The target is small ribosomal subunit protein bS20 from Prochlorococcus marinus subsp. pastoris.

Target sequence: MANNKSAKKRIQVAERNRLVNKSYKSTVRTLTKKTLANCEKYKQEPNSDNKDLVLVSVNQAFSLIDKAVKKNVLHKNNGANKKSKINKVVKDFLTSK

Starting binder sequence: SIEKIVEEGRMALKEIRESKGSRAEIIFEIKKAILDMDNDIDELEDLRDDGKITDAQANEAIAILKELIAELKAIKAELQQ

The two are predicted to dock like this:
């Protein structure tokens, strides 16, 4: 049976995990906004450097989403949904001139 | 600012409806607006859960953004026929 120290440790671990989860979610949101800004910049000035900025920010966002799924911060279906939505924005953009 | 998020969403819809761009450009802008609004909804939910805004403030803004997303999806579907 758990005692007060065991219950306090579980509360401390749960709070730390909640803060880590929020940090991952906040960073995913930031990288999504960065990807959108880079897409707009490439639309306005279509050159290889601006295309690379889009690709880098997409890769950063996908890498972080994958890490969040691996750490159980996001369910795999939620991660796949987020990646799908980002891909819908960038795929048409990157395949047309 | 919740008000800025909602205003930006309303302006995005207005600009899309008034757009004289190609079908492809309008569809791109719709996809971008939907992703941005989904991202904003996630942020509003976290702010609500953290107690930084009230449930009423968050839920009202989220409902407006979801309605805007539904309108954008309808425009996109019409363009893709």
């Amino acid at each position: 049976m758990a005692n007060n120290k065991s219950a306090k440790k579980r509360i401390q671990v749960a709070e730390r995990n909640r803060l880590v989860n929020k940090s991952y979610k906040s960073t995913v949101r930031t990288l999504t906004k960065k990807t959108l800004a880079n897409c707009e910049k490439y639309k306005q000035e279509p050159n290889s450097d601006n295309k690379d900025l889009v690709l880098v920010s997409v890769n950063q966002a996908f890498s972080l989403i994958d890490k969040a799924v691996k750490k159980n911060v996001l369910h795999k279906n939620n991660g796949a949904n987020k990646k799908s939505k980002i891909n819908k924005v960038v795929k048409d953009f990157l395949t047309s001139k | 600012s919740i008000e800025k998020i909602v205003e930006e969403g309303r302006m995005a819809l207005k600009e899309i409806r008034e757009s004289k761009g190609s079908r492809a450009e309008i569809i791109f802008e719709i996809k971008k607006a939907i992703l941005d609004m989904d991202n904003d909804i996630d942020e509003l939910e976290d702010l609500r859960d953290d107690g930084k805004i009230t449930d009423a403030q968050a839920n009202e803004a989220i409902a407006i953004l979801k309605e805007l997303i539904a309108e954008l999806k309808a425009i996109k579907a019409e363009l893709q026929q």

Nothing here has been measured; all structures and effects on binding are computed predictions.

## Mutant 1: Lys32Asn + Glu43Gln

Both edits lie in the binder's second helix, where Lys32 rests against target Leu36 and pairs with target Glu40, and Glu43 touches target Arg29. Predicted binding with Lys32Asn + Glu43Gln worsens sharply, so the starting design remains the current lead. No reliable complex emerges. Losing complementary charges may be responsible, though the two effects cannot be separated.

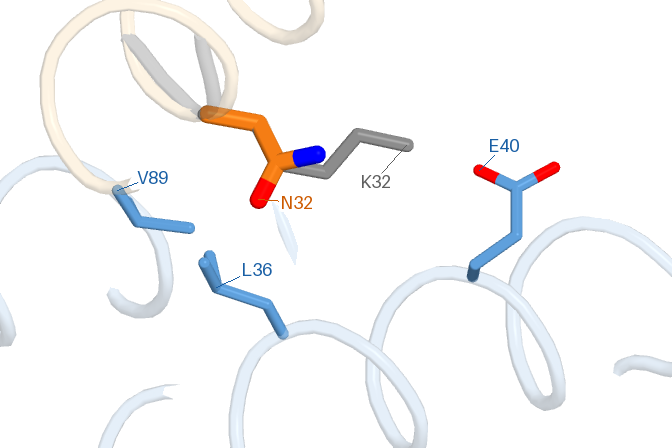
Lys32Asn is overlaid on the earlier design's pose near target Leu36, Glu40 and Val89, with the old side chain gray, the new one orange and target residues blue. The close-ups each come from a single predicted structure, whose polar contacts are dashed; the text follows the consensus of the predictions, so the two can differ.

## Mutant 2: Phe28Ala

Phe28Ala, in the same helix, removes a ring that lies against target Cys39, Lys43 and Phe93. Against the current lead, it is predicted to lose heavily on binding. The binder's placement becomes uncertain, suggesting that this particular sequence depends on the ring's packing.

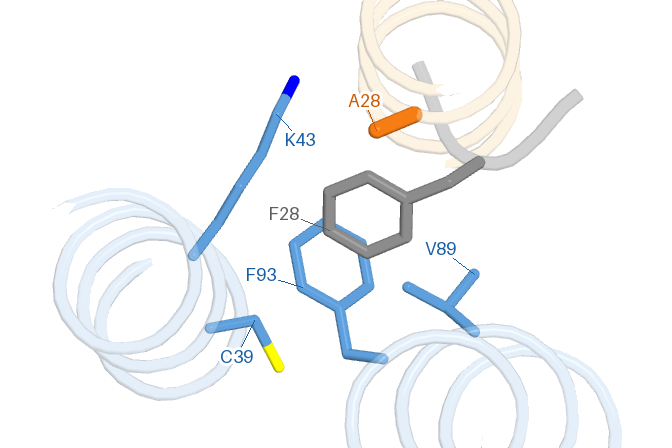
Phe28Ala is shown with target Cys39, Lys43, Val89 and Phe93.

## Mutant 3: Asp50Gln

At the helix's far end, binder Asp50 forms salt bridges with target Arg18 and Lys22. Once Asp50Gln is in the sequence, affinity is expected to be much lower. No dependable binding mode is found, plausibly because a neutral amide cannot complement this basic patch as a carboxylate does.

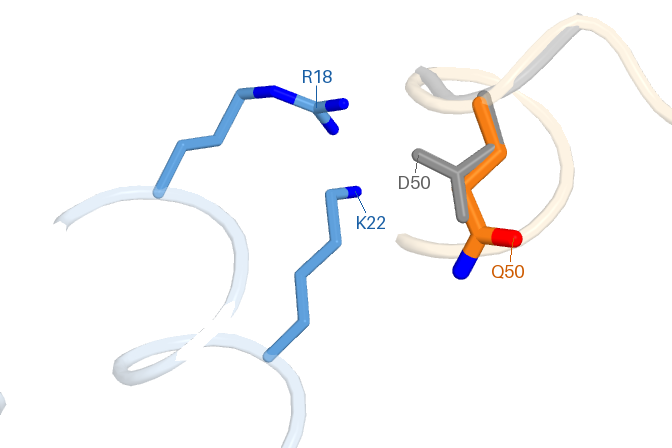
Asp50Gln is overlaid on the earlier pose beside target Arg18 and Lys22.

## Mutant 4: Lys31Asp

Lys31Asp reverses the charge of a binder residue that touches target Lys88 and pairs with target Asp92. The variant is predicted to engage the target far more strongly, and becomes the current lead.

Asp31 lies against the like-charged target Asp92. Binder Phe28 exchanges contact with target Lys43 for Asp92, and binder Lys32 reaches target Val89. These contacts do not readily explain so large a gain.

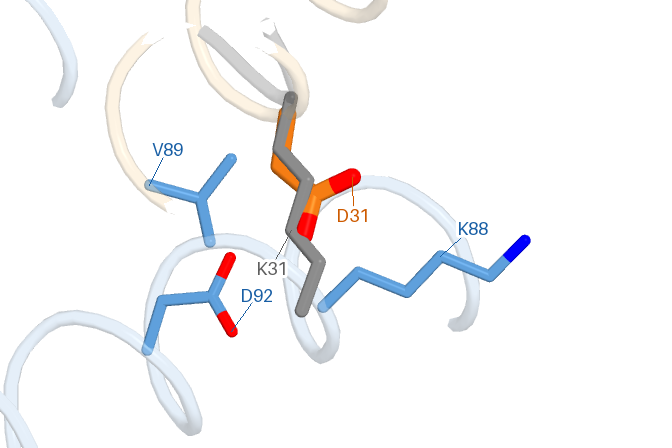
Lys31Asp is shown with target Lys88, Val89 and Asp92.

## Mutant 5: Lys32Arg

Binder Lys32 now touches target Leu36 and Val89 while pairing with Glu40. Computationally, the binder carrying Lys32Arg compares very unfavorably with the current lead. It cannot be placed reliably although the charge is preserved, so the site may require lysine's slimmer shape as well.

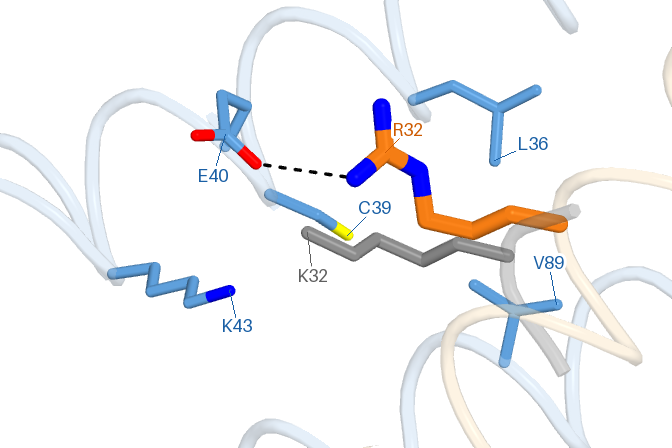
Lys32Arg is shown among target Leu36, Cys39, Glu40, Lys43 and Val89.

## Mutant 6: Glu29Arg + Asp36Tyr

Binder Glu29 pairs with target Lys43 near the like-charged Glu40, while binder Asp36 pairs with target Lys33 and touches Leu36. The Glu29Arg + Asp36Tyr change hurts predicted binding. Arg29 finds no lasting partner, and Tyr36 lies against target Lys33 and Leu36. The lost salt bridges probably outweigh the gains, which include binder Glu25 pairing with target Lys43.

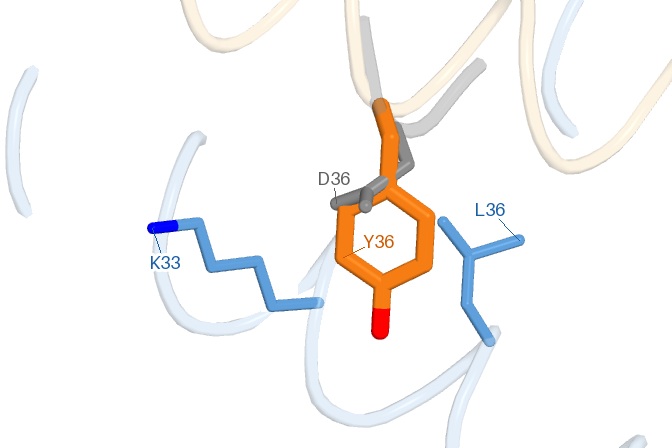
Asp36Tyr is shown with target Lys33 and Leu36.

## Mutant 7: Asn39Val

Midway along the helix, binder Asn39 touches target Arg29 and Thr32 and hydrogen-bonds to the Arg29 backbone. Modelled binding with Asn39Val improves, and the edit joins Lys31Asp in the current lead.

Val39 gives up the hydrogen bond but keeps both neighbors and, like binder Asp36, gains packing against target Lys33, although some contacts with target Val89 and Asp92 lapse. A compact nonpolar group may suit the aliphatic portions of the surrounding side chains.

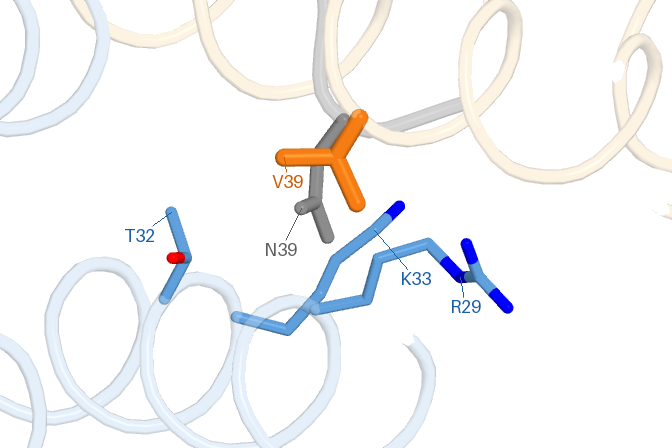
Asn39Val is shown with target Arg29, Thr32 and Lys33.

## Mutant 8: Lys32Glu + Asp40Tyr

Binder Lys32 and Asp40 form salt bridges with target Glu40 and Lys33, respectively. Against the current lead, Lys32Glu + Asp40Tyr is expected to lose badly on binding. The complex is poorly defined. Glu32 would presumably repel target Glu40, while tyrosine offers target Lys33 no countercharge.

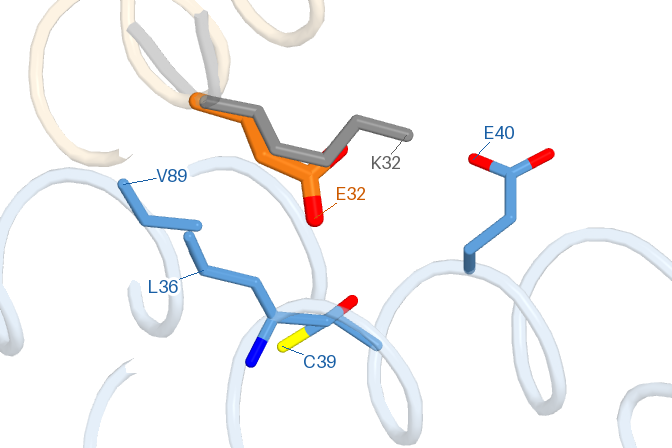
Lys32Glu is overlaid on the earlier pose near target Leu36, Cys39, Glu40 and Val89.

## Mutant 9: Asp46Tyr

Binder Asp46 pairs with target Lys25 and Arg29. With Asp46Tyr in the sequence, computed affinity is much lower. Tyr46 leans on target Lys25 and hydrogen-bonds to the backbone of target Lys22. This apparently fails to replace the charge pairing, even though binder Asp31 and Asp40 gain salt bridges to target Lys88 and Arg29, respectively.

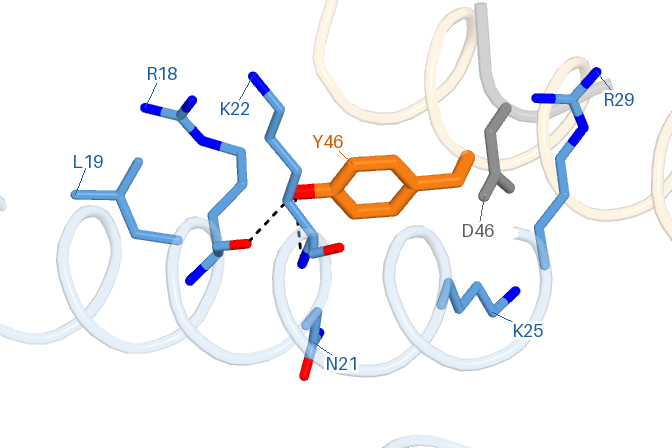
Asp46Tyr is shown with target residues including Lys22, Lys25 and Arg29.

## Mutant 10: Glu29Gln + Asp31Lys

Glu29Gln + Asp31Lys neutralizes the binder's partner for target Lys43 and restores lysine where Asp31 touches target Lys88. The variant is predicted to engage the target about as strongly as the current lead, which is retained.

Gln29 hydrogen-bonds to target Glu40, and Lys31 again pairs with target Asp92. Relieving repulsion near Glu40 might offset the reversal of an earlier gain, but neither edit is isolated here.

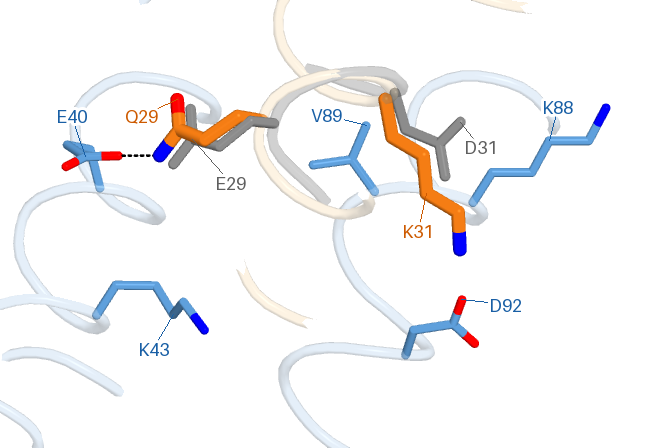
Glu29Gln + Asp31Lys is shown with target Glu40, Lys43, Lys88, Val89 and Asp92.

## Mutant 11: Leu35Phe

Binder Leu35 nestles between target helices, among Thr32, Leu36, Lys85, Ile86 and Val89. Computationally, the binder carrying Leu35Phe binds far less favorably than the current lead. No trustworthy arrangement results, perhaps because the rigid ring is too bulky for this pocket.

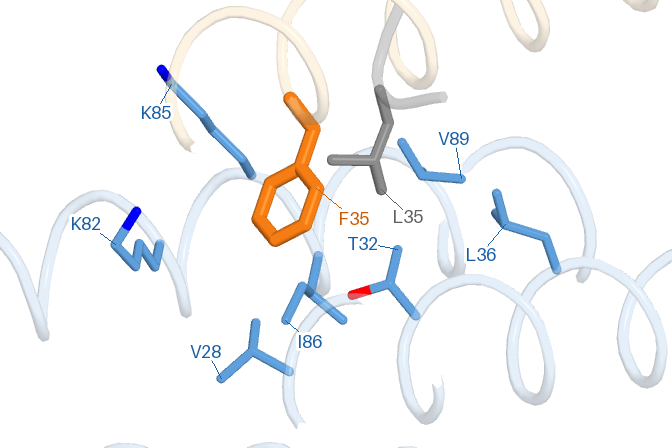
Leu35Phe is shown with target residues including Thr32, Leu36, Lys85, Ile86 and Val89.

## Mutant 12: Leu35Ile + Asp50Tyr

These edits alter the same pocket leucine and binder Asp50, currently paired with target Lys22. The Leu35Ile + Asp50Tyr change greatly hurts predicted binding. Ile35 no longer reaches target Thr32 or Ile86, and Tyr50 touches target Arg18 and Lys22 without a salt bridge. Poorer pocket filling and lost charge could both contribute.

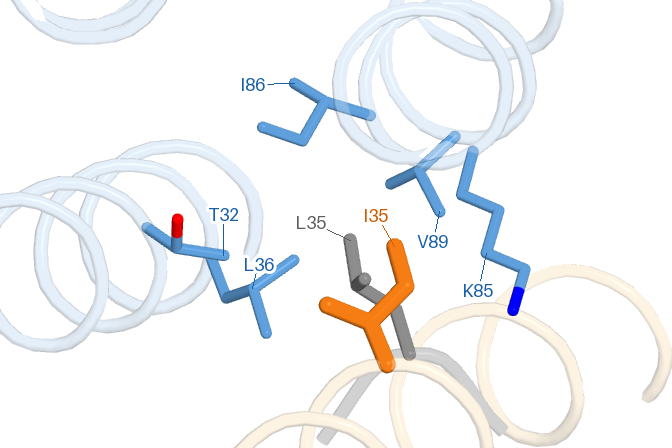
Leu35Ile is shown among target Thr32, Leu36, Lys85, Ile86 and Val89.

## Mutant 13: Asp36Ile

Binder Asp36 rests against target Lys33 and Leu36, forming a salt bridge with the lysine. Predicted binding with Asp36Ile worsens markedly. Ile36 retains only the leucine contact, which suggests that engaging target Lys33 matters here.

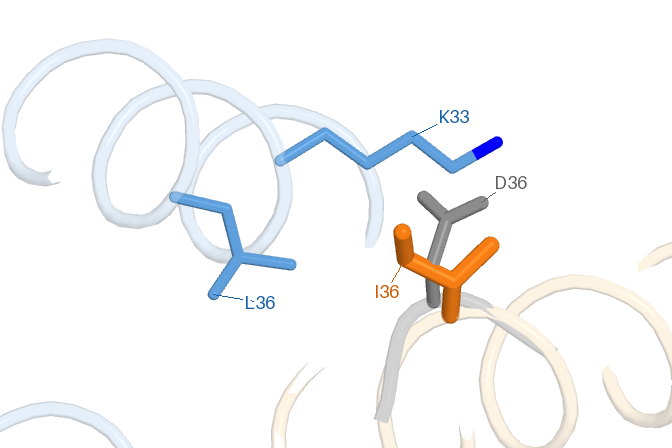
Asp36Ile is shown beside target Lys33 and Leu36.

## Mutant 14: Asp36Met

Asp36Met replaces the same acidic partner of target Lys33 with a flexible nonpolar chain. Against the current lead, it loses on predicted binding. Met36 touches both target Lys33 and Leu36, and binder Glu43 picks up a salt bridge to that lysine, possibly explaining a milder loss than with isoleucine.

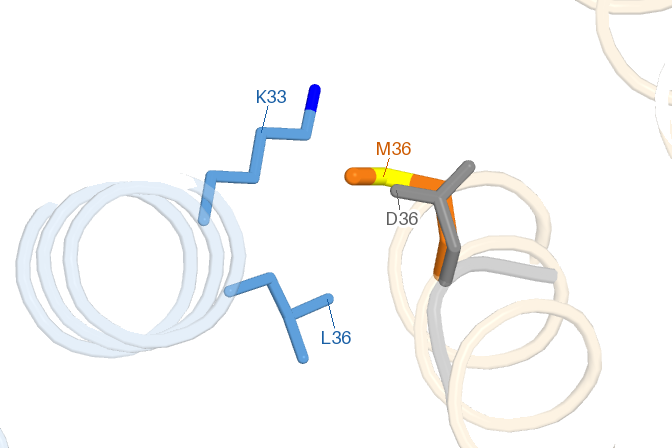
Asp36Met is shown beside target Lys33 and Leu36.

## Mutant 15: Asp31Val + Asp50Arg

Binder Asp31 touches target Lys88, and binder Asp50 pairs with target Lys22. Once Asp31Val + Asp50Arg is in the sequence, expected affinity is far lower. The binding geometry is unresolved. Repulsion between Arg50 and target Arg18 and Lys22 is a plausible cause, although Val31 may contribute.

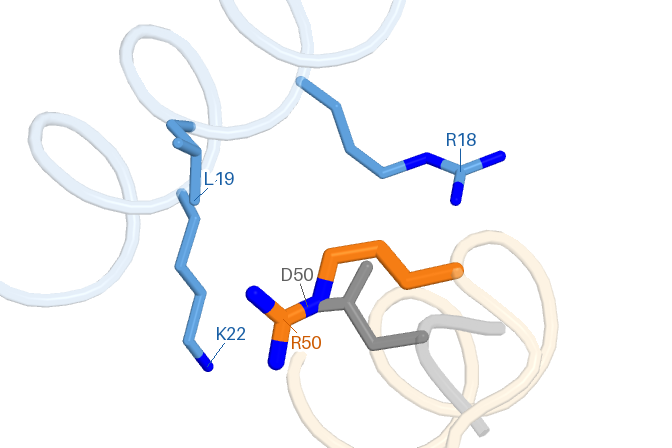
Asp50Arg is shown with target Arg18, Leu19 and Lys22.

## Mutant 16: Leu35Glu

Leu35Glu puts an acid where the binder's leucine meets target Thr32, Leu36, Lys85, Ile86 and Val89. The variant is predicted to engage the target far less strongly than the current lead. It finds no convincing placement, probably because burying a charge in this largely nonpolar pocket is costly.

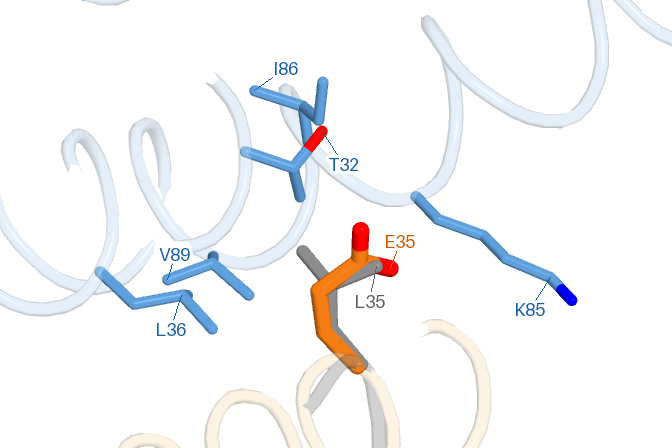
Leu35Glu is overlaid on the earlier pose among target Thr32, Leu36, Lys85, Ile86 and Val89.

## Mutant 17: Phe28Ala + Asp38Glu

Binder Phe28 contacts target Cys39, Lys43, Val89 and Phe93, while binder Asp38 touches and pairs with target Lys85. Computationally, the binder carrying Phe28Ala + Asp38Glu compares favorably with the current lead and replaces it.

Ala28 touches only target Phe93, and Glu38 keeps the salt bridge. Binder Glu29 and Lys32 now also meet Phe93, and target Val89 contacts binder Lys32 instead of Leu35. This repacking may compensate for the missing ring. Since Phe28Ala alone fares very poorly in the starting design, its tolerance here presumably depends on Asp38Glu, the earlier retained edits, or both.

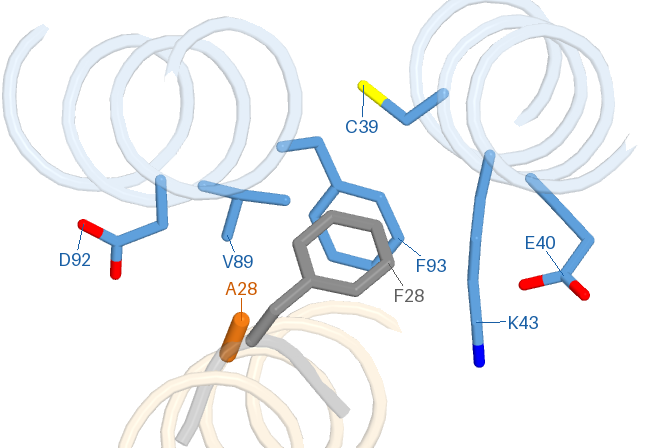
Phe28Ala is shown with target residues including Cys39, Lys43, Val89 and Phe93.

## Mutant 18: Lys32Asn

Binder Lys32 now lies along target Leu36, Val89 and Phe93 and still pairs with Glu40. The Lys32Asn change severely hurts modelled binding. No reliable complex is obtained; short, neutral asparagine can probably supply neither the packing nor the salt bridge.

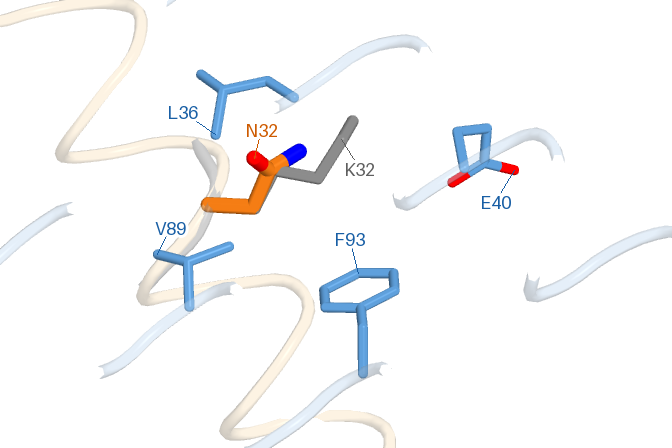
Lys32Asn is overlaid on the earlier pose near target Leu36, Glu40, Val89 and Phe93.

## The final design

The best design overall is mutant 17, which carries Phe28Ala + Lys31Asp + Asp38Glu + Asn39Val. It is predicted to bind far better than the starting design, and its interface is modelled with confidence.

Final binder sequence: SIEKIVEEGRMALKEIRESKGSRAEIIAEIDKAILDMEVDIDELEDLRDDGKITDAQANEAIAILKELIAELKAIKAELQQ

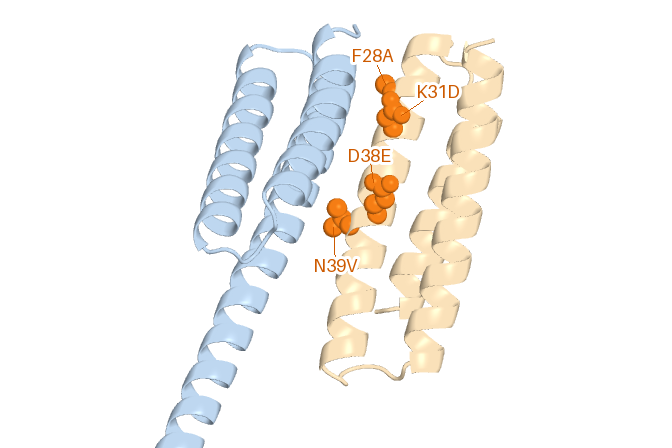
The final complex shows the target in pale blue and the binder in pale orange, with side chains that differ from the start as orange spheres.

The predictions favor a largely acidic binder helix with a close-fitting nonpolar center. Binder Leu35 fills the pocket between the target's helices, where aromatic and acidic replacements fare badly. Beside it, position 32 favors lysine, which combines packing with a salt bridge to target Glu40; even arginine is a poor substitute. Position 39 prefers compact, nonpolar valine to asparagine.

Binder Asp36, Asp46 and Asp50 are best kept acidic, facing target Lys33, Arg29, Lys22 and Arg18. Every mutant that removes one of these charges loses predicted affinity, even when it gains packing. Other preferences depend more on context: Asp31 is favored for unclear reasons, although lysine ties when accompanied by Gln29, and Ala28 is favored only alongside Glu38, Asp31 and Val39. The predictions argue most consistently against replacing binder Lys32 or Leu35, and against trading the acids along the target's basic face for neutral or positive side chains.